# Designing a minibinder against PurS

The target was the bacterial phosphoribosylformylglycinamidine synthase subunit PurS.

Target sequence: MKKVTVAVALRESILDPQGVAVKGGLVQLGFAGVEEVRIGKRIELLVADETTDAMIHEMCQKLLVNTVMEDYRFDVEEVTTA

Starting binder sequence: SSEEIRRAMEALFAAFAERAGELKSPRALAAFRRFLRLNREFLERTFREDPDNLTILSIRLQTAAEDMRDYFDYFLAMQ

A model of the two together, with the target as the first chain:
Amino acid sequence: MKKVTVAVALRESILDPQGVAVKGGLVQLGFAGVEEVRIGKRIELLVADETTDAMIHEMCQKLLVNTVMEDYRFDVEEVTTA
Amino acid sequence: SSEEIRRAMEALFAAFAERAGELKSPRALAAFRRFLRLNREFLERTFREDPDNLTILSIRLQTAAEDMRDYFDYFLAMQ
């Protein structure tokens, strides 16, 4: 099996009001060095070994990611079923 | 049907366009209107590329609705 972790976030040019609110909260709690916060989605997939990177890109583009507004990256890890 | 999903999409965007006036900051208003435009562009592309796939259309419409509501609510809470 393969474990795929997809990180999805708004493109840098798109204002992230949740990130702005969280940054404000962290600064208020005393973490004055926080310059920017971006909030995204983490999607984890467990897929068959024959699943290719190209197939994962297709999954992202066809369903997992709003390709107009979001950027994504993914990592693949081989996992052994116990 | 795809016609029902399109009607729901049109109603959704009309409602948020009307509510955009609740945002007092010009920067927040501009950001929200851009967010609406980009989501509409994505959904219109979905209708063109997968017009008969009611599952994809429904998932993407519901996701966009939730994202636009969350986006709007964070701006509203900050004012």

All structures and outcomes here came from computer prediction, and none was measured at the bench.

## F to L at position 75

In the binder's third helix, F75 rested against target L15 and P17. Replacing it with leucine was expected to help, and this variant became the running best. L75 touched only P17. The smaller side chain may have fitted beside the proline more comfortably, though the contacts alone did not explain the gain.

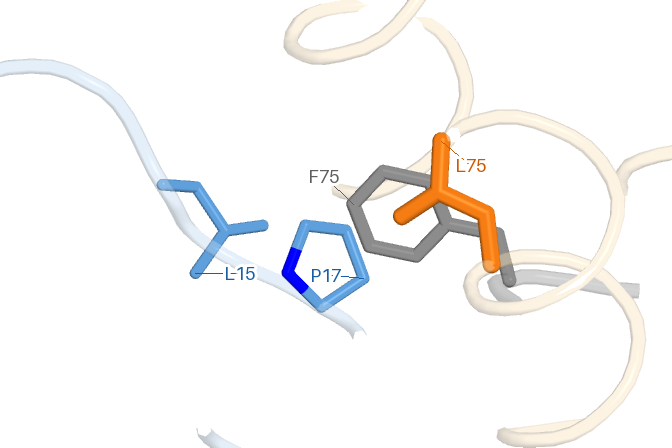
F to L at binder position 75 near target L15 and P17, with the old side chain gray, the new one orange and target residues blue. In every panel, a dashed line is a polar contact in that particular model; the description keeps to bonds found in a majority of the models.

## F to L at position 35

F35, in the binder's second helix, lay against target L10 and M69. The calculation strongly disfavored leucine here. L35 reached only M69, and despite some new contacts elsewhere, binder L38 lost target I14 and M69, while binder R45 lost its hydrogen bond to target T67. The ring's bulk probably helped seat the whole helix.

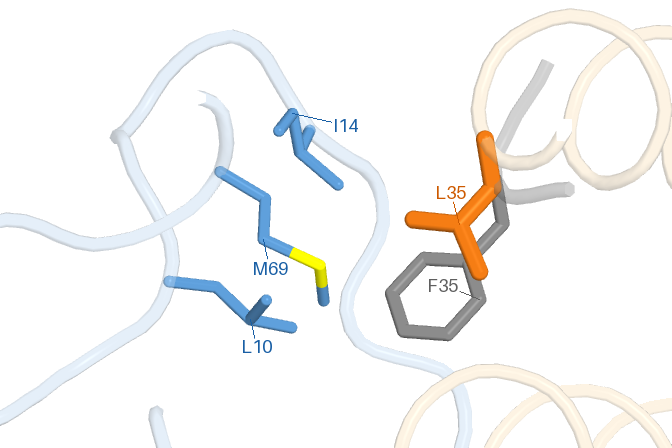
F to L at binder position 35, with target L10, I14 and M69.

## R to Q at position 19

R19, in the binder's first helix, had no lasting contact with the target. Glutamine left the prediction essentially unchanged and was not kept. It too stayed clear of the target, which probably made the lost charge unimportant.

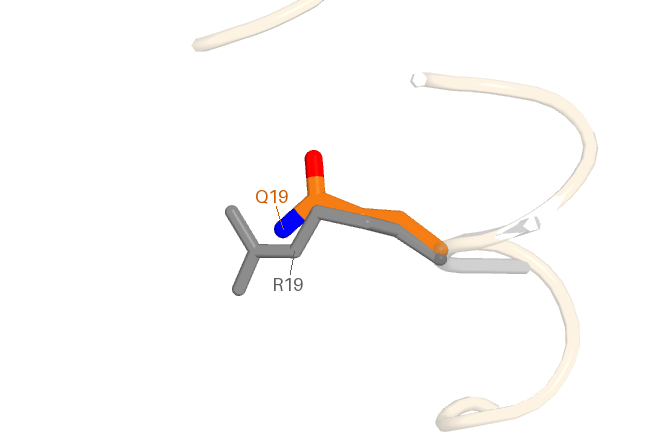
R to Q at binder position 19, with no target residue close enough to draw.

## R to K at position 34

From the second helix, binder R34 hydrogen-bonded to the backbone of target S13. The calculation was indifferent to lysine, so arginine stayed. K34 only grazed target S13 and I14, suggesting that the hydrogen bond had contributed little.

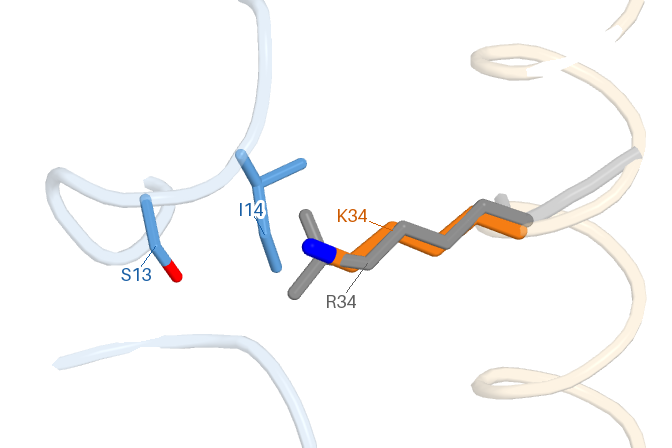
R to K at binder position 34, with target S13 and I14.

## E to I at position 41 and M to L at position 78

Binder E41, in the second helix, touched target V68, while M78, near the end of the third, touched target P17. Together the replacements were favored by the calculation, and both entered the running best.

I41 still met V68, now offering a nonpolar partner to that nonpolar side chain. L78 reached target V20 and A21 as well as P17. Either could have improved the hydrophobic fit, and neither was tested alone.

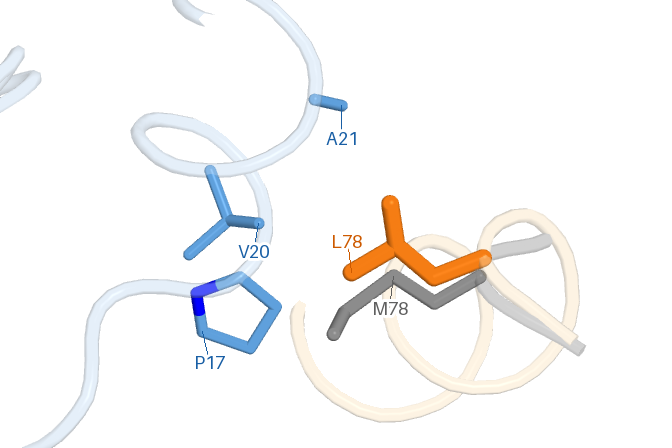
M to L at binder position 78, with target P17, V20 and A21.

## A to R at position 11

A11, in the binder's first helix, did not engage the target. Arginine was expected neither to help nor to hurt and was dropped. Even this long, charged side chain found no regular partner on the target.

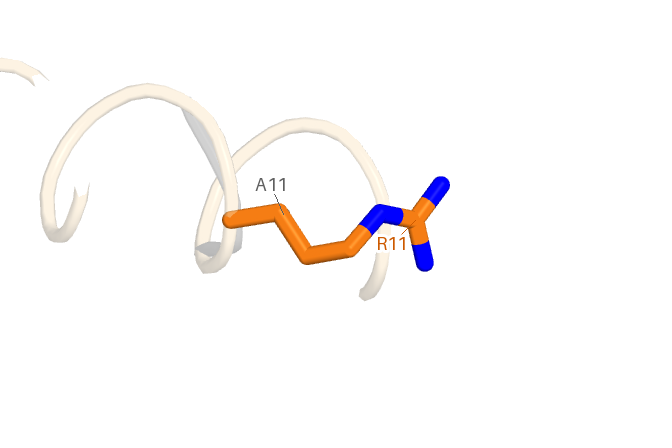
A to R at binder position 11, with no target residue within drawing range.

## D to V at position 67

Binder D67, in the third helix, formed a salt bridge with target K41 while sitting near the like charge of target E70. Valine was expected to hurt, and the running best stood. V67 made no persistent target contact, and binder N39 lost its hydrogen bond to target N66. The salt bridge was apparently worth more than any relief from repulsion.

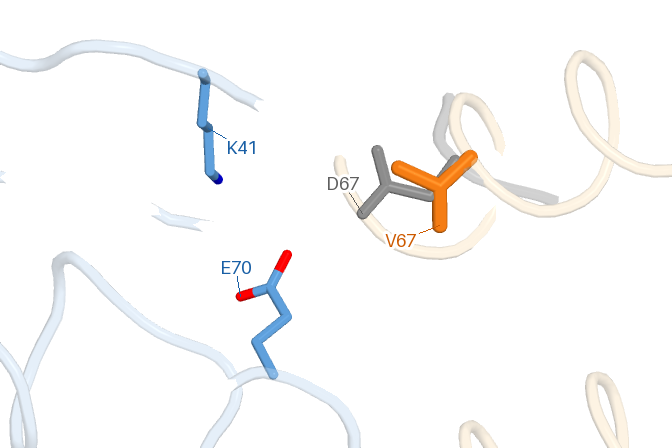
D to V at binder position 67, with target K41 and E70.

## L to V at position 38

L38, in the binder's second helix, nestled against target I14, V68 and M69. Shortening it to valine was heavily disfavored, so leucine remained. V38 no longer reached I14, and binder F35 lost target L10. Valine was probably too short to fill this hydrophobic site, and its branching near the backbone also suits helices less well.

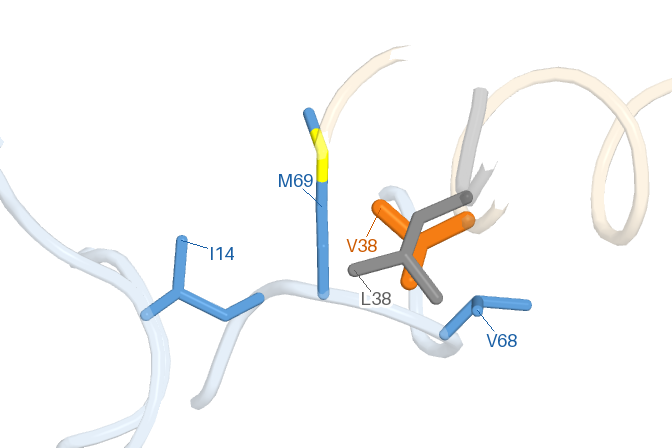
L to V at binder position 38, with target I14, V68 and M69.

## S to G at position 58

Binder S58 sat in the third helix without a consistent target partner. Glycine made no real difference to the calculation and was not adopted. It likewise stayed out of the interface, and any cost from its added flexibility did not show.

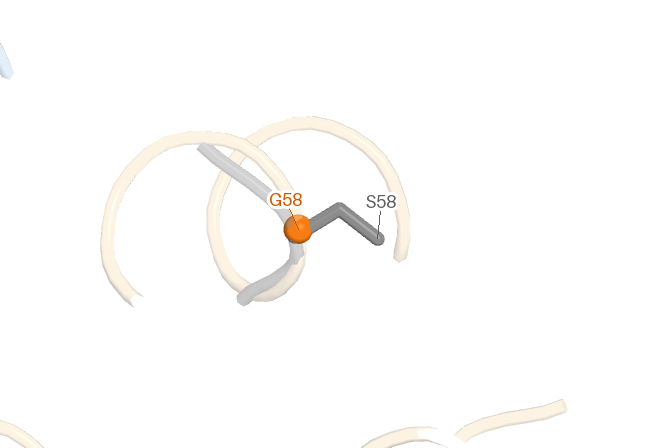
S to G at binder position 58, with no target residue near enough to show.

## N to D at position 39

In the second helix, binder N39 hydrogen-bonded to target N66 and leaned on target M69. Aspartate came out about level, leaving asparagine in place. D39, similar in shape, preserved both interactions.

Elsewhere, binder I56 picked up target L63, and binder F35 lost target L10. That loss brought no net penalty, so L10 alone was unlikely to explain the earlier setbacks at positions 35 and 38.

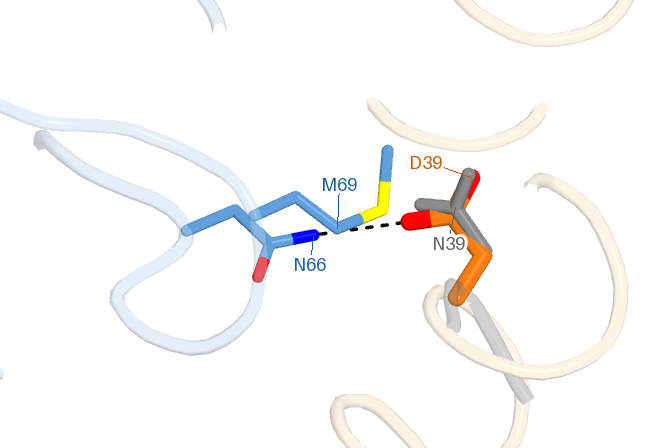
N to D at binder position 39, with target N66 and M69.

## F to D at position 35 and D to E at position 67

Binder F35 touched target L10 and M69, and binder D67 paired with target K41 near E70. The double replacement was expected to hurt badly and was discarded. The prediction could not place this binder reliably, so its contacts were unknown. A charge on a hydrophobic patch was the likelier cause, given that even leucine had fared poorly at 35, but the effects were not separated.

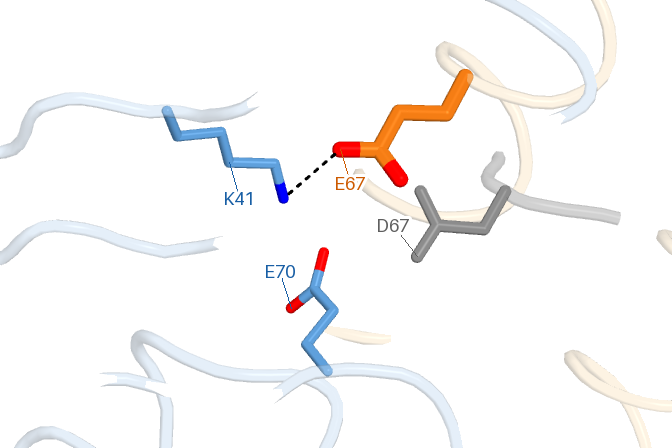
D to E at binder position 67, with target K41 and E70.

## L to I at position 78

Binder L78 covered target P17, V20 and A21. The calculation had no clear preference between it and isoleucine, so leucine was retained. I78 covered the same residues, suggesting that nonpolar character and size mattered more than the position of the branch.

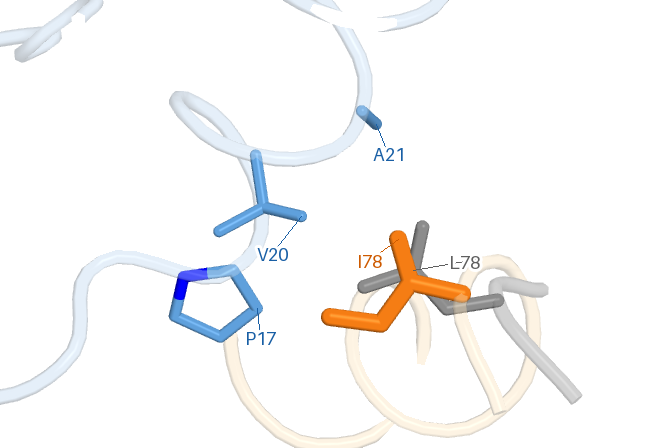
L to I at binder position 78, with target P17, V20 and A21.

## E to D at position 10 and Y to A at position 74

Binder E10, in the first helix, was outside the interface, whereas Y74, in the third, lay along target P17, Q18 and A21. The pair was predicted to be neutral and was not carried forward. D10 remained uninvolved, and A74 kept P17 and Q18 but lost A21. Unless the replacements offset each other, the ring added little.

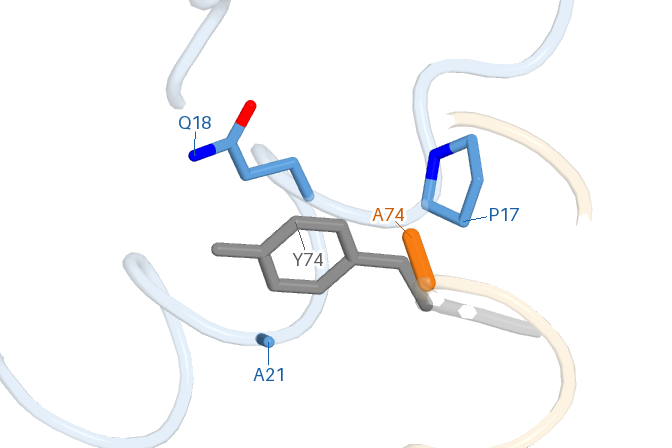
Y to A at binder position 74, with target P17, Q18 and A21.

## A to R at position 31 and L to K at position 78

Binder A31, in the second helix, sat against target L15, and binder L78 against target P17, V20 and A21. This variant was sharply disfavored and set aside. No trustworthy arrangement of the complex emerged. Each replacement put a long, charged side chain where a nonpolar contact had been, so either or both could have been responsible.

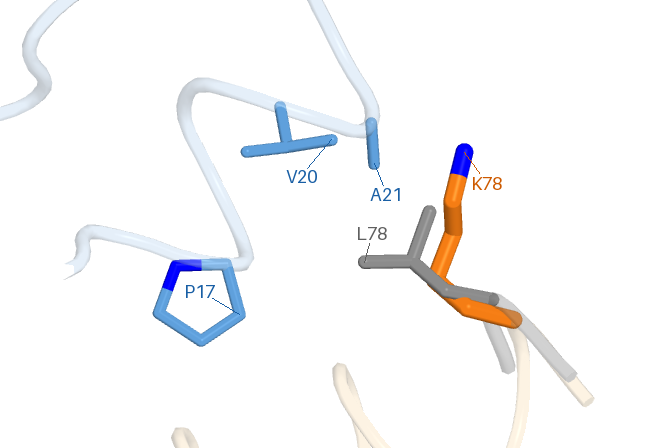
L to K at binder position 78, with the variant laid onto the earlier design's pose beside target P17, V20 and A21.

## R to E at position 34

Binder R34 still donated its hydrogen bond to the backbone of target S13. Reversing the charge with glutamate hardly moved the prediction, and the running best was unchanged. E34 had no sustained contact with the target. As with lysine, the hydrogen bond appeared dispensable.

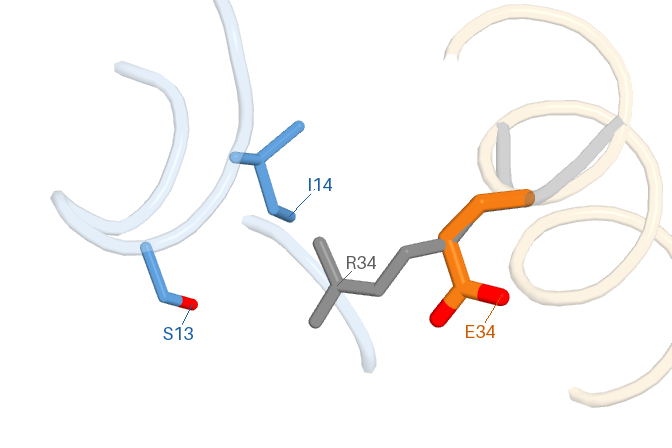
R to E at binder position 34, with target S13 and I14.

## R to Q at position 60

From the third helix, binder R60 hydrogen-bonded to the backbone of target Q61 and K62. Glutamine was expected to help and joined the running best.

Q60 bonded only to the K62 backbone. Binder I56 gained contact with target L63, while binder N39 lost its bond to target N66. A shorter, neutral side chain may have sat more easily beside the positive K62. The I56 contact was probably not the whole explanation, since it had also appeared with D39 without benefit.

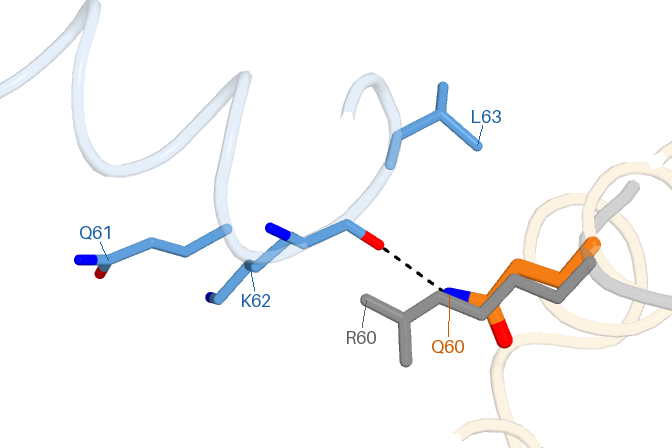
R to Q at binder position 60, with target Q61, K62 and L63.

## Q to R at position 60 and Y to A at position 74

Binder Q60 bonded to the backbone of target K62, and binder Y74 touched target P17, Q18 and A21. The calculation disfavored the pair, and neither replacement was kept.

R60 again bonded to the Q61 and K62 backbone, and A74 lost A21. Binder N39 regained target N66, while binder I56 left target L63. Because arginine had already proved less favorable than glutamine, and A74 had belonged to a neutral variant, the reversal at 60 probably accounted for the decline.

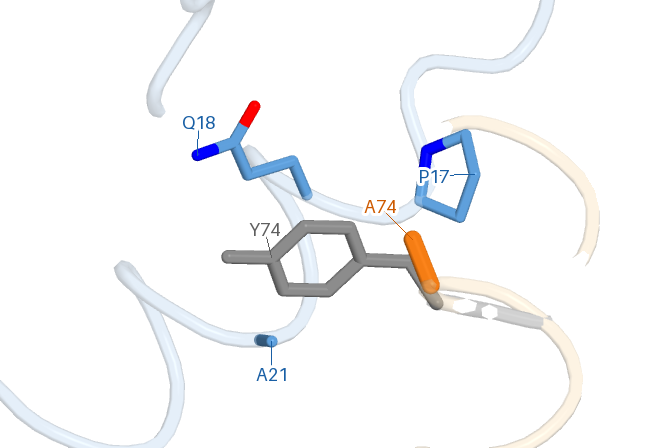
Y to A at binder position 74, with target P17, Q18 and A21.

## I to Q at position 56 and D to E at position 67

In the third helix, binder I56 rested on target L63, and binder D67 formed its salt bridge with target K41. Together these replacements were expected to hurt, so the running best stayed.

Q56 traded L63 for a hydrogen bond to the backbone of target K62, and binder N39 recovered its bond to target N66. E67 kept the salt bridge and remained near target E70. The lost nonpolar contact was a plausible cause, though the longer acid could also have contributed.

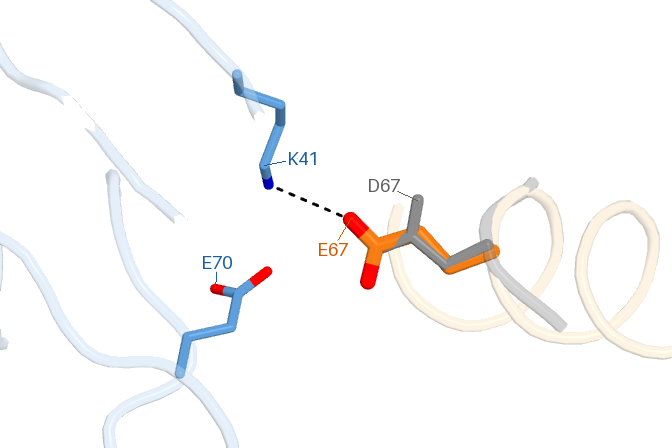
D to E at binder position 67, with target K41 and E70.

## The final design

The best design overall carried E to I at position 41, R to Q at position 60, F to L at position 75 and M to L at position 78. The calculation favored it over the start by a wide margin and placed its interface with confidence.

Final binder sequence: SSEEIRRAMEALFAAFAERAGELKSPRALAAFRRFLRLNRIFLERTFREDPDNLTILSIQLQTAAEDMRDYFDYLLALQ

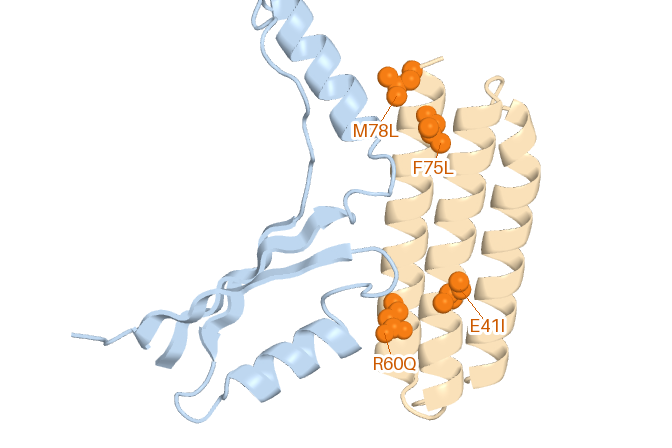
The whole final complex, with the target pale blue, the binder pale orange and side chains that differ from the start as orange spheres.

## What PurS wanted from a binder

The predictions favored a largely hydrophobic face built from the binder's second and third helices. Binder F35 and L38, against the target loop residues I14, V68 and M69, were the most sensitive to single replacements. The calculation preferred an aromatic ring at 35 and leucine's reach at 38, and shrinking either was costly. Nonpolar I41 beside target V68 was also part of a favored pair.

Around target P17, V20 and A21, the predictions favored medium-sized aliphatic side chains: leucine at binder position 75, and leucine or isoleucine at 78. Near target K62 and L63, they favored glutamine over arginine at binder position 60 and, less certainly, a nonpolar residue at 56. Aspartate at binder position 67, facing target K41, was preferred to valine.

Binder positions 11, 19, 34, 39 and 58, and probably 10 and 74, tolerated the replacements tried. Binder F42, R45, I59 and Y71 contacted the target but were never varied, so their importance remained untested. The predictions argued against putting charges on the nonpolar contacts at binder positions 31, 35 and 78, although each such replacement was tried only in a pair.